A nanobody against a DOMON-like domain from Chloroflexota

We start with a nanobody of 126 residues, modelled against a DOMON-like domain-containing protein from Chloroflexota. It sits on this target mainly through CDR1, with support from CDR3 and the framework.

The target sequence, possibly one domain of the full protein: MTKQTFSLVPFPATNLPDITVRGNISRQDNSVSLHYEVCGNIETIQFPESSITASRKDELWTATCFEFFLAIKDQPQYWEFNMSPSGDWNVFVMDAYRRVGFRAETKISRLPFDFKKHSHEYSLDVLANLNPIIPADRNIQIGIAAIVQSTDGQETYWALAHPAQQADFHLQEGFIITL

The starting nanobody: QVQLVESGGGLVQAGGSLRLSCAASGRSFYVNVFGWFRQAPGKEREIVGAIIESLDSTYYADSVRGRVTISRDYAQNTVYLQMNSLKPEDTAVYYCAADYYVKDDEYTRASAYKYWGQGTQVTVSS

Modelled complex:
């Protein structure tokens, strides 16, 4: 599949950090390759420190966290992938919107990704093998998001789209990329 | 951070009704359980009822069963507590609470919830 580029839009807030969050996504051999770039005044962003041993962890969204969501087109079941700058991760499955049936997706046992600091940006590259959960011949809808915590403790919510009056990454109307 | 803000409290005569609101924001879309608690003067905080999203179910304490309804407005990201047939014994500060996950048998305990609103006073006069 050809790479699709994106820019994340912040949900309106009073003190938005002066950054951009953009990237690209593609699907090949039933694996998703997703790249994020965070550019701008990145010194104002709090990034979790690297864990000594990266592992599956809950509640990674309580700090700066990169996320993507996927569902088979027109199905209510969906998955949430969480990638922390610390190297920690998790994958959850929900049977429907509002986290119905919420639980860890144990069919995914590894989530390879790298978080790197460069001279003018941070990047995150994740490779997610979907074979355990998604048939290769099914189209999927993708939501892409990030929670960005500033050094002053403020949090802002970045996504492909914000279809509701509140920030809500779980709304499938926001899964606007097809792969 | 999950922010919770209660409203709708006030003075009401016995037999009356009130609807309390709990507006949620921040990381509220990660919340799995919303609980309504109350604390009367000189008493410990007690559960009134809860919504448990992962179980698609609601719970009501025996002391209020049949007189209260908990509901959620997903568009406004608000949880409501509708209280009917109010009694003077219902006089308390009412709190909205939330957490990302609570074990099945712990959602009635206040200590299981990380996020709390400021509370709203309900006074039921005879």
């Amino acid at each position: 599949m050809t790479k699709q580029t994106f820019s994340l839009v912040p949900f309106p807030a009073t003190n938005l950090p002066d950054i951009t969050v953009r990237g690209n996504i593609s699907r090949q051999d039933n694996s998703v390759s997703l790249h994020y770039e965070v550019c701008g005044n990145i010194e104002t962003i709090q990034f979790p420190e690297s864990s000594i041993t990266a592992s599956r962890k809950d509640e990674l969204w309580t700090a700066t966290c990169f996320e993507f969501f996927l569902a088979i087109k027109d199905q209510p079941q969906y998955w949430e992938f969480n990638m922390s700058p610390s190297g920690d991760w998790n994958v959850f499955v929900m049977d429907a919107y509002r986290r119905v049936g919420f639980r860890a997706e144990t069919k995914i046992s590894r989530l390879p990704f790298d978080f790197k600091k460069h001279s003018h940006e941070y990047s995150l590259d994740v490779l997610a093998n979907l074979n355990p959960i998604i048939p290769a011949d099914r189209n999927i809808q993708i939501g892409i998001a990030a929670i960005v915590q500033s050094t002053d403790g403020q949090e802002t919510y970045w996504a492909l789209a914000h279809p509701a009056q509140q920030a809500d990454f779980h709304l499938q109307e926001g899964f606007i990329i097809t792969l | 951070q999950v922010q919770l803000v209660e409203s709708g409290g006030g003075l009401v005569q016995a037999g009356g009704s009130l609807r309390l609101s709990c507006a949620a924001s921040g990381r509220s879309f990660y919340v799995n359980v919303f609980g309504w608690f109350r604390q009367a003067p000189g008493k410990e905080r007690e559960i009134v009822g809860a919504i448990i999203e992962s179980l698609d179910s609601t719970y009501y304490a025996d002391s209020v069963r049949g007189r209260v309804t908990i509901s959620r407005d997903y568009a406004q990201n608000t949880v409501y507590l509708q209280m009917n047939s109010l009694k003077p014994e219902d006089t308390a500060v009412y709190y909205c609470a939330a957490d990302y996950y609570v074990k099945d048998d712990e959602y009635t305990r206040a200590s299981a919830y990380k996020y709390w609103g400021q509370g709203t006073q309900v006074t039921v006069s005879s």

Every structure and outcome here is a computed view of the interface, with nothing measured in a lab. Numbering runs sequentially along each chain, without an antibody scheme.

In CDR1, R27 lies across target W61, T62, I147 and Y157 and forms a salt bridge with E155. Binder F29 rests on the target loop from A167 to F169, while binder Y30 touches target W61 and I147 and hydrogen-bonds to E67. In CDR3, D99, Y100 and K114 gather around target E59. Framework residues Q1, Y74 and N77 reach target E155, R98 and Q166, respectively. We compare each variant with the working design, meaning the best one so far.

We begin with N32→Q in CDR1, which is predicted to weaken binding. The asparagine only grazes target R99, and the glutamine variant cannot be placed reliably. So slight a contact does not explain the loss.

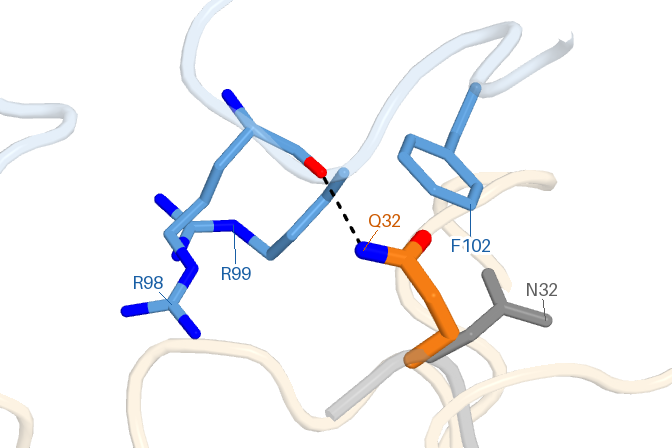
N32→Q near target R98, R99 and F102, with the old side chain in gray, the new one in orange and target residues in blue. Each close-up shows one of several predicted models, with close polar atoms joined by dashes; the text follows the consensus of the predictions, so the two can differ.

D56→H, in CDR2, comes out behind in the prediction. The aspartate has no stable partner on the target, and the histidine variant's position is uncertain, so the cause remains open.

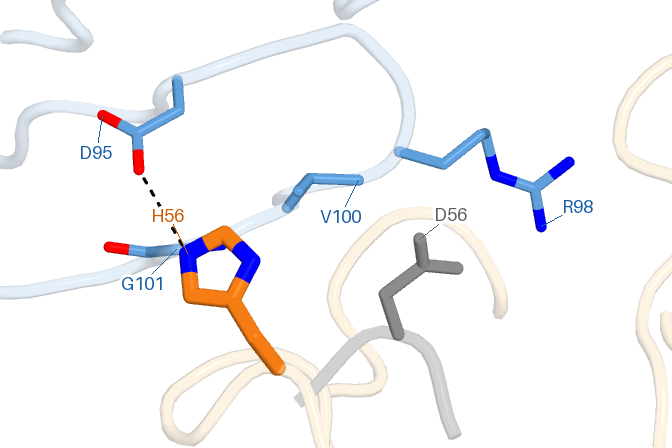
D56→H with target D95, R98, V100 and G101.

G26→A, in CDR1, is predicted to be deleterious. The glycine just brushes target Y157, and with alanine the binding arrangement is unresolved. The loop may need glycine's small size or backbone freedom.

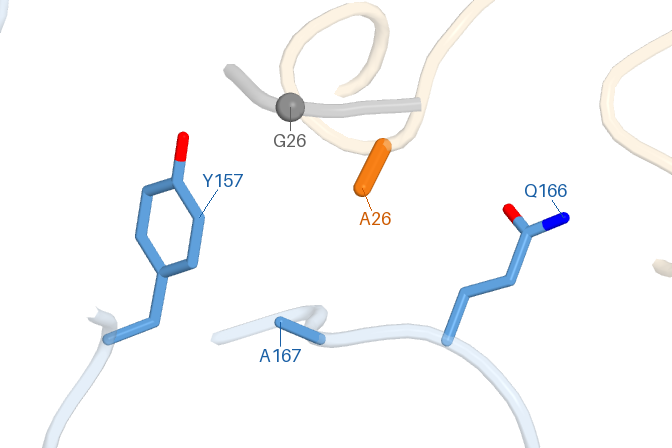
G26→A with target Y157, Q166 and A167.

With F29→L, predicted affinity decreases. The phenylalanine ring lies against target A167, D168 and F169, whereas the leucine variant has no dependable placement. Leucine is hydrophobic too, which suggests that this patch wants a broad, flat surface as well.

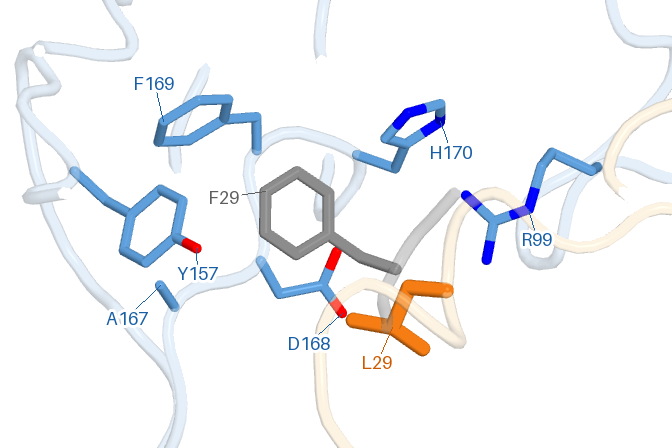
F29→L beside target Y157 and the loop from A167 to H170.

Y30→K, next door in CDR1, is predicted to strengthen binding greatly. Lysine keeps the contact with target W61 and a hydrogen bond from its backbone to target R99. It gives up tyrosine's contact with I147, but replaces the hydrogen bond to E67 with salt bridges to both E67 and E80. Binder F29 also gains contact with target R98. Lysine probably suits this site because its hydrocarbon stem can lie along the tryptophan while its positive tip meets the acids. K30 enters the working design.

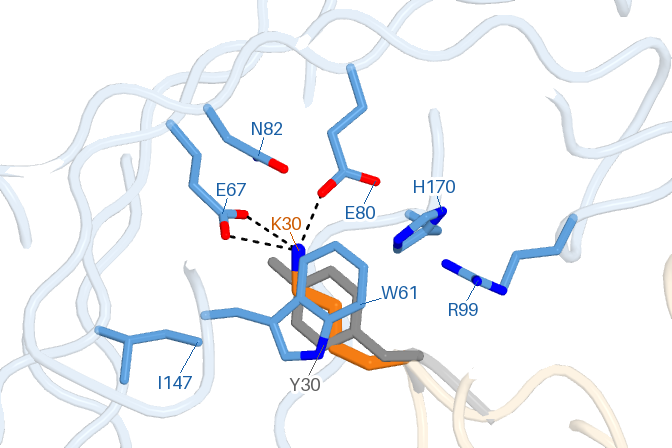
Y30→K among target W61, E67, E80, R99 and I147.

D56→T is predicted to be neutral. In the working design the aspartate now skims target V100, and threonine settles against that valine. Meanwhile, binder F29 loses target R98 and binder Y74 loses target Y97. The gain and losses may cancel, and D56 stays.

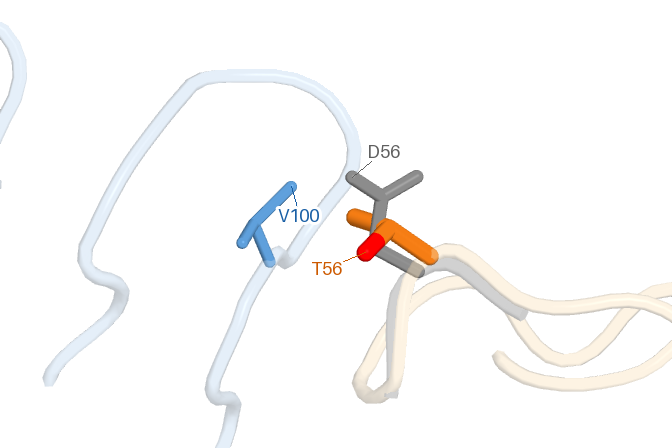
D56→T beside target V100.

K30→W comes out far behind in the prediction. A bulky, uncharged indole cannot replace the salt bridges to target E67 and E80, which is the likely cost, although the resulting complex is too uncertain to read.

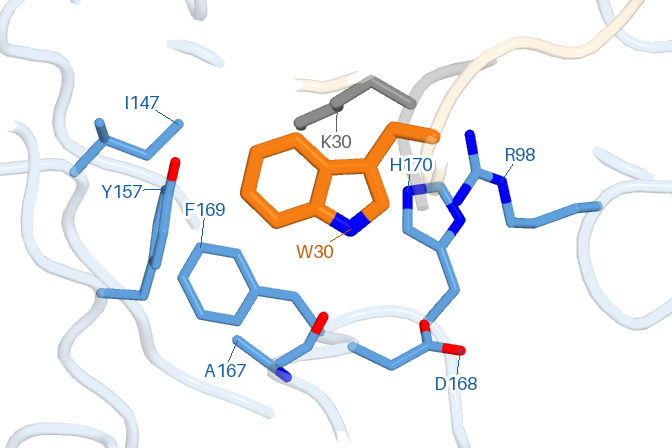
K30→W with target R98, I147, Y157 and the loop from A167 to H170.

With D99→E, in CDR3, predicted affinity increases. Both side chains put a negative charge near target E59, itself negative, so the contacts do not explain the gain. The longer glutamate might accommodate that repulsion more easily, but this is conjecture. E99 is carried forward alongside K30.

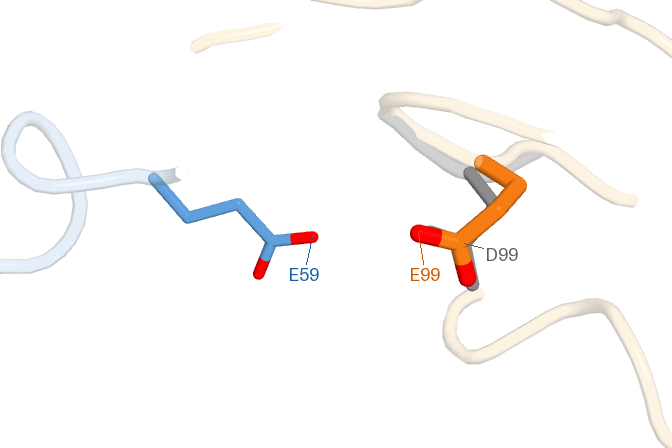
D99→E beside target E59.

K30→L is predicted to weaken binding sharply, and it yields no trustworthy arrangement. Leucine could in principle mimic lysine's stem against target W61, but offers nothing to E67 and E80. Tyrosine, tryptophan and leucine all trail lysine by a wide margin, pointing to charge as the important feature.

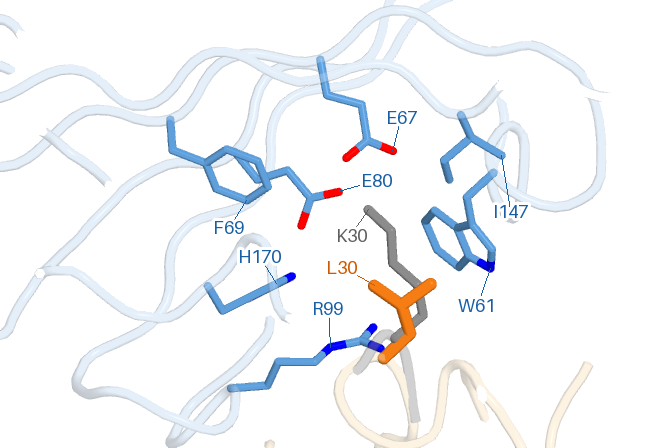
K30→L among target W61, E67, F69 and E80.

F29→H is predicted to be strongly deleterious. By now the phenylalanine touches target R98 and Y157 as well as A167, D168 and F169. With histidine, the nanobody's placement becomes doubtful. Aromaticity alone seems insufficient when the ring is smaller and more polar.

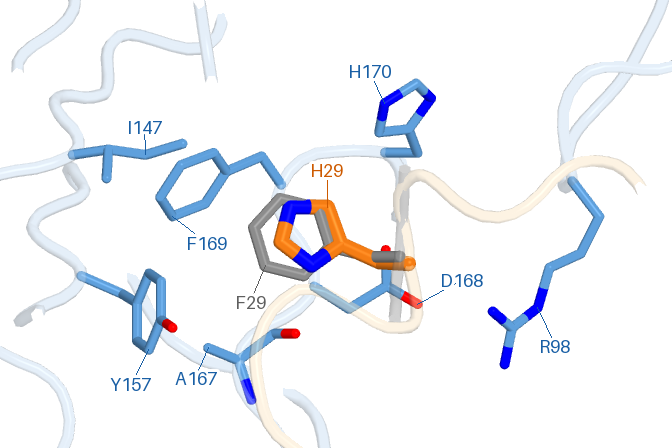
F29→H with target R98, Y157 and the loop from A167 to H170.

Y100→N, in CDR3, comes out behind in the prediction. Tyrosine spreads over target E59, W61 and T62, and its backbone hydrogen-bonds to target R99. Asparagine retains only the contact with E59, presumably because it is too small to span that surface.

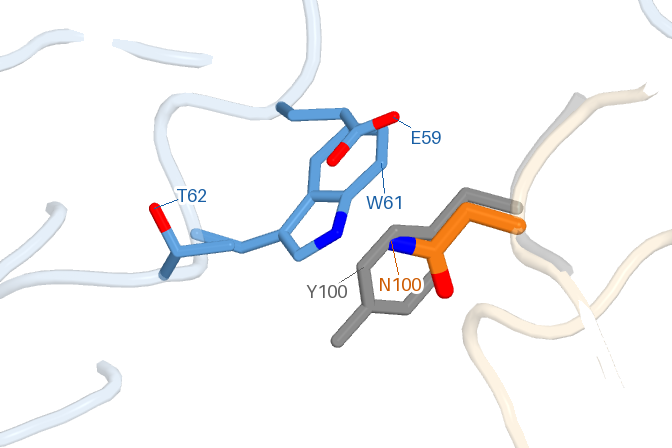
Y100→N with target E59, W61 and T62.

With F29→K, predicted affinity decreases steeply. No reliable complex emerges to show what replaces the ring between target R98, Y157 and the loop around D168. A flexible, charged chain probably fills that space poorly, even with an aspartate nearby.

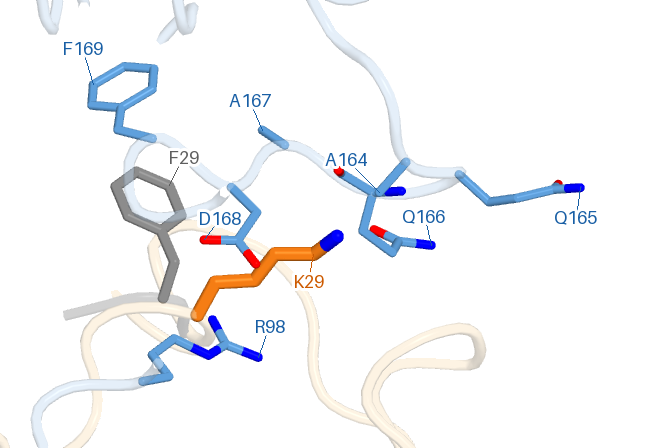
F29→K, with the variant laid onto the earlier design's pose, near target R98 and the stretch from A164 to F169.

R27→N, in CDR1, is predicted to strengthen binding. Arginine lies along target W61, T62, E155 and Y157, with a salt bridge to E155. Asparagine gives up that bridge and much of the packing, but hydrogen-bonds to the backbone of W61 and keeps both the contact with Y157 and the backbone hydrogen bond to it. Binder Q1 now settles against target E155. A compact residue may let this edge of the interface fit more comfortably, so a salt bridge is not always worth keeping. N27 joins K30 and E99 in the working design.

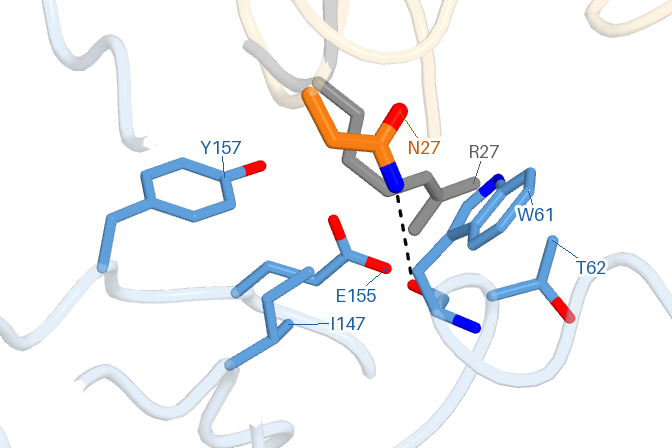
R27→N among target W61, T62, E155 and Y157.

Y100→R comes out far behind in the prediction. Arginine might seem a natural partner for target E59, yet the variant cannot be positioned with confidence. Taken with the asparagine result, this suggests that the ring's fit over target W61 and T62 matters more than a possible charge pair.

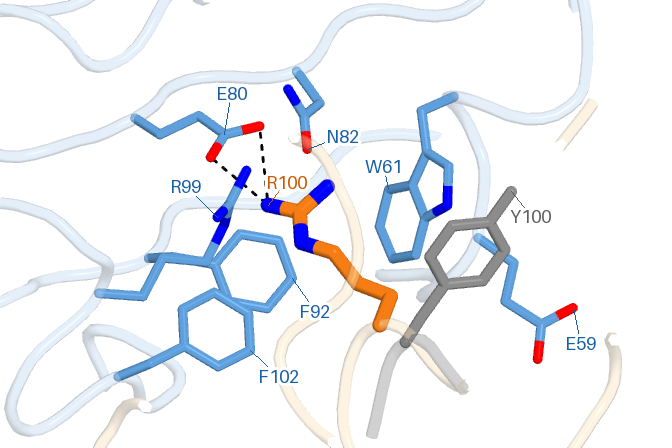
Y100→R with target E59, W61, E80, R99 and F102.

N27→P is predicted to weaken binding greatly. Proline touches target Y157 and A167 and makes a backbone-to-backbone hydrogen bond with F169, but the hydrogen bonds to W61 and Y157 disappear. Binder Q1 loses its packing against target E155, and binder F29 loses target Y157 and A167. Proline is rigid and lacks a backbone NH, so it plausibly shifts CDR1 and disturbs its neighbours.

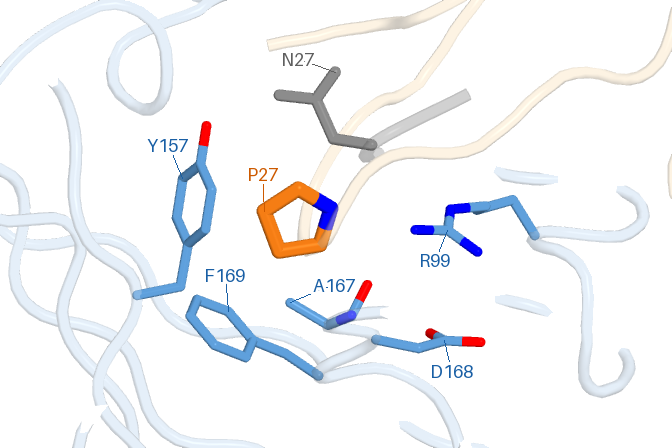
N27→P, with the old binder laid onto the new pose, near target Y157, A167 and F169.

N27→S comes out level in the prediction. Serine keeps the backbone hydrogen bond to target Y157 without asparagine's other contacts, so these appear dispensable. What this position seems to reward is a small side chain on an ordinary backbone. The working design retains N27.

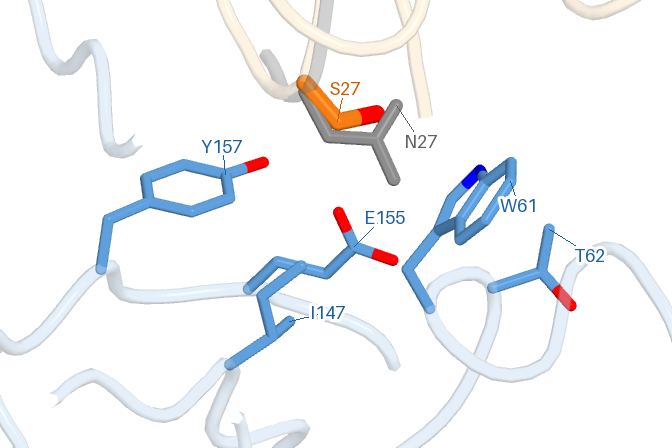
N27→S among target W61, T62, E155 and Y157.

With F29→Y, predicted affinity decreases. Tyrosine still lies against target R98 and the loop from A167 to H170, but loses Y157. Binder N27 also loses its backbone hydrogen bond to target Y157, while gaining a hydrogen bond to E155. The added hydroxyl may nudge CDR1 away from Y157.

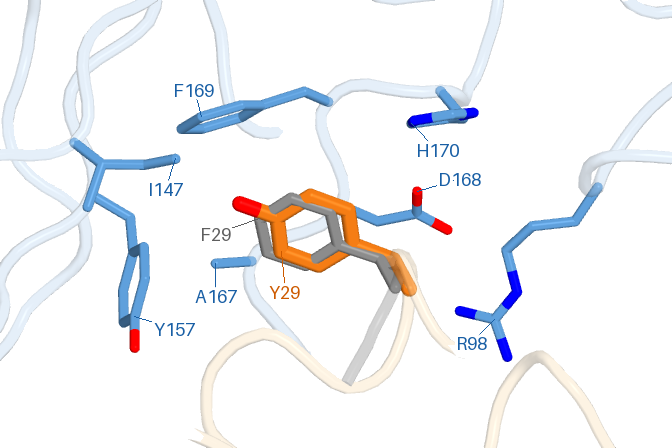
F29→Y with target R98, Y157 and the loop from A167 to H170.

K114→N, in CDR3, is predicted to be deleterious. Lysine forms a salt bridge with target E59, whereas asparagine finds no lasting partner, and binder Q1 also loses its packing against target E155. The positive charge may be especially useful because binder E99 sits near the same target glutamate.

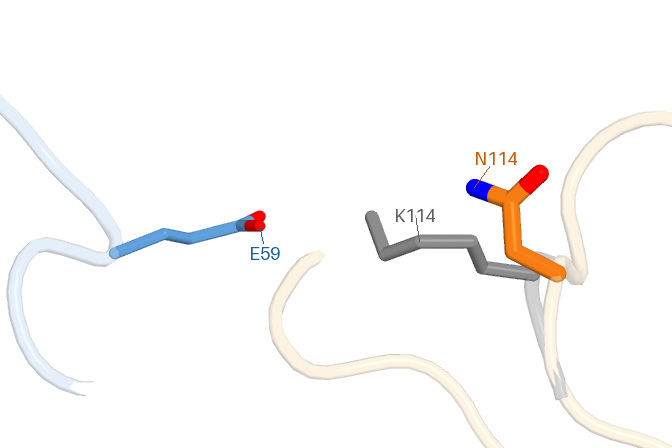
K114→N beside target E59.

The best design overall is therefore R27→N + Y30→K + D99→E. It comes out far ahead of the starting nanobody in the prediction, and its interface is modelled with confidence.

Its sequence: QVQLVESGGGLVQAGGSLRLSCAASGNSFKVNVFGWFRQAPGKEREIVGAIIESLDSTYYADSVRGRVTISRDYAQNTVYLQMNSLKPEDTAVYYCAAEYYVKDDEYTRASAYKYWGQGTQVTVSS

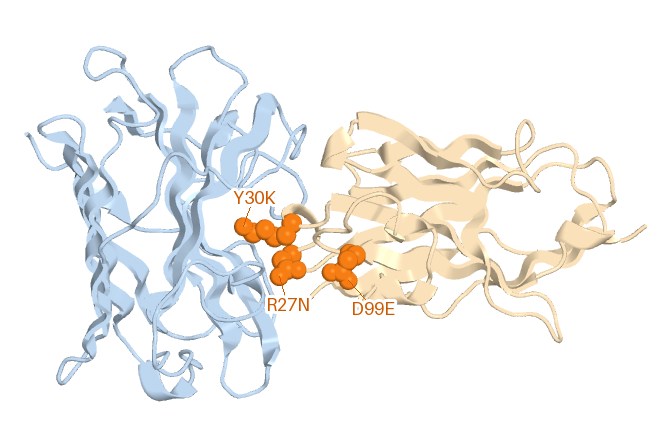
The whole final complex, with the target in pale blue, the binder in pale orange and the substituted side chains N27, K30 and E99 as orange spheres.

So what does this target want from a binder? Above all, the predictions favor lysine at binder position 30, running past target W61 to the acidic pair E67 and E80. They favor phenylalanine at 29, nestled between target R98, Y157 and the loop from A167 to H170. At 27 they prefer a small polar residue, asparagine or serine, that preserves the backbone hydrogen bond to target Y157.

In CDR3, they favor tyrosine at 100 to cover target E59, W61 and T62, and lysine at 114 to pair with E59. Glutamate is preferred to aspartate at 99, for reasons that remain unclear. Around this core, binder S54 meets target G101, binder Y101 meets target F102, and framework Y74 and N77 meet target R98, though no substitution tests their importance.

The predictions argue most strongly against uncharged hydrophobic residues at 30, histidine or lysine at 29, proline at 27 and arginine at 100. They also disfavor leucine or tyrosine at 29, asparagine at 100 or 114, and G26→A, N32→Q and D56→H, even though those three positions hardly contact the target. The pattern they favor is positive charge where it can reach the target's acids, with the aromatic rings at 29 and 100 left in place.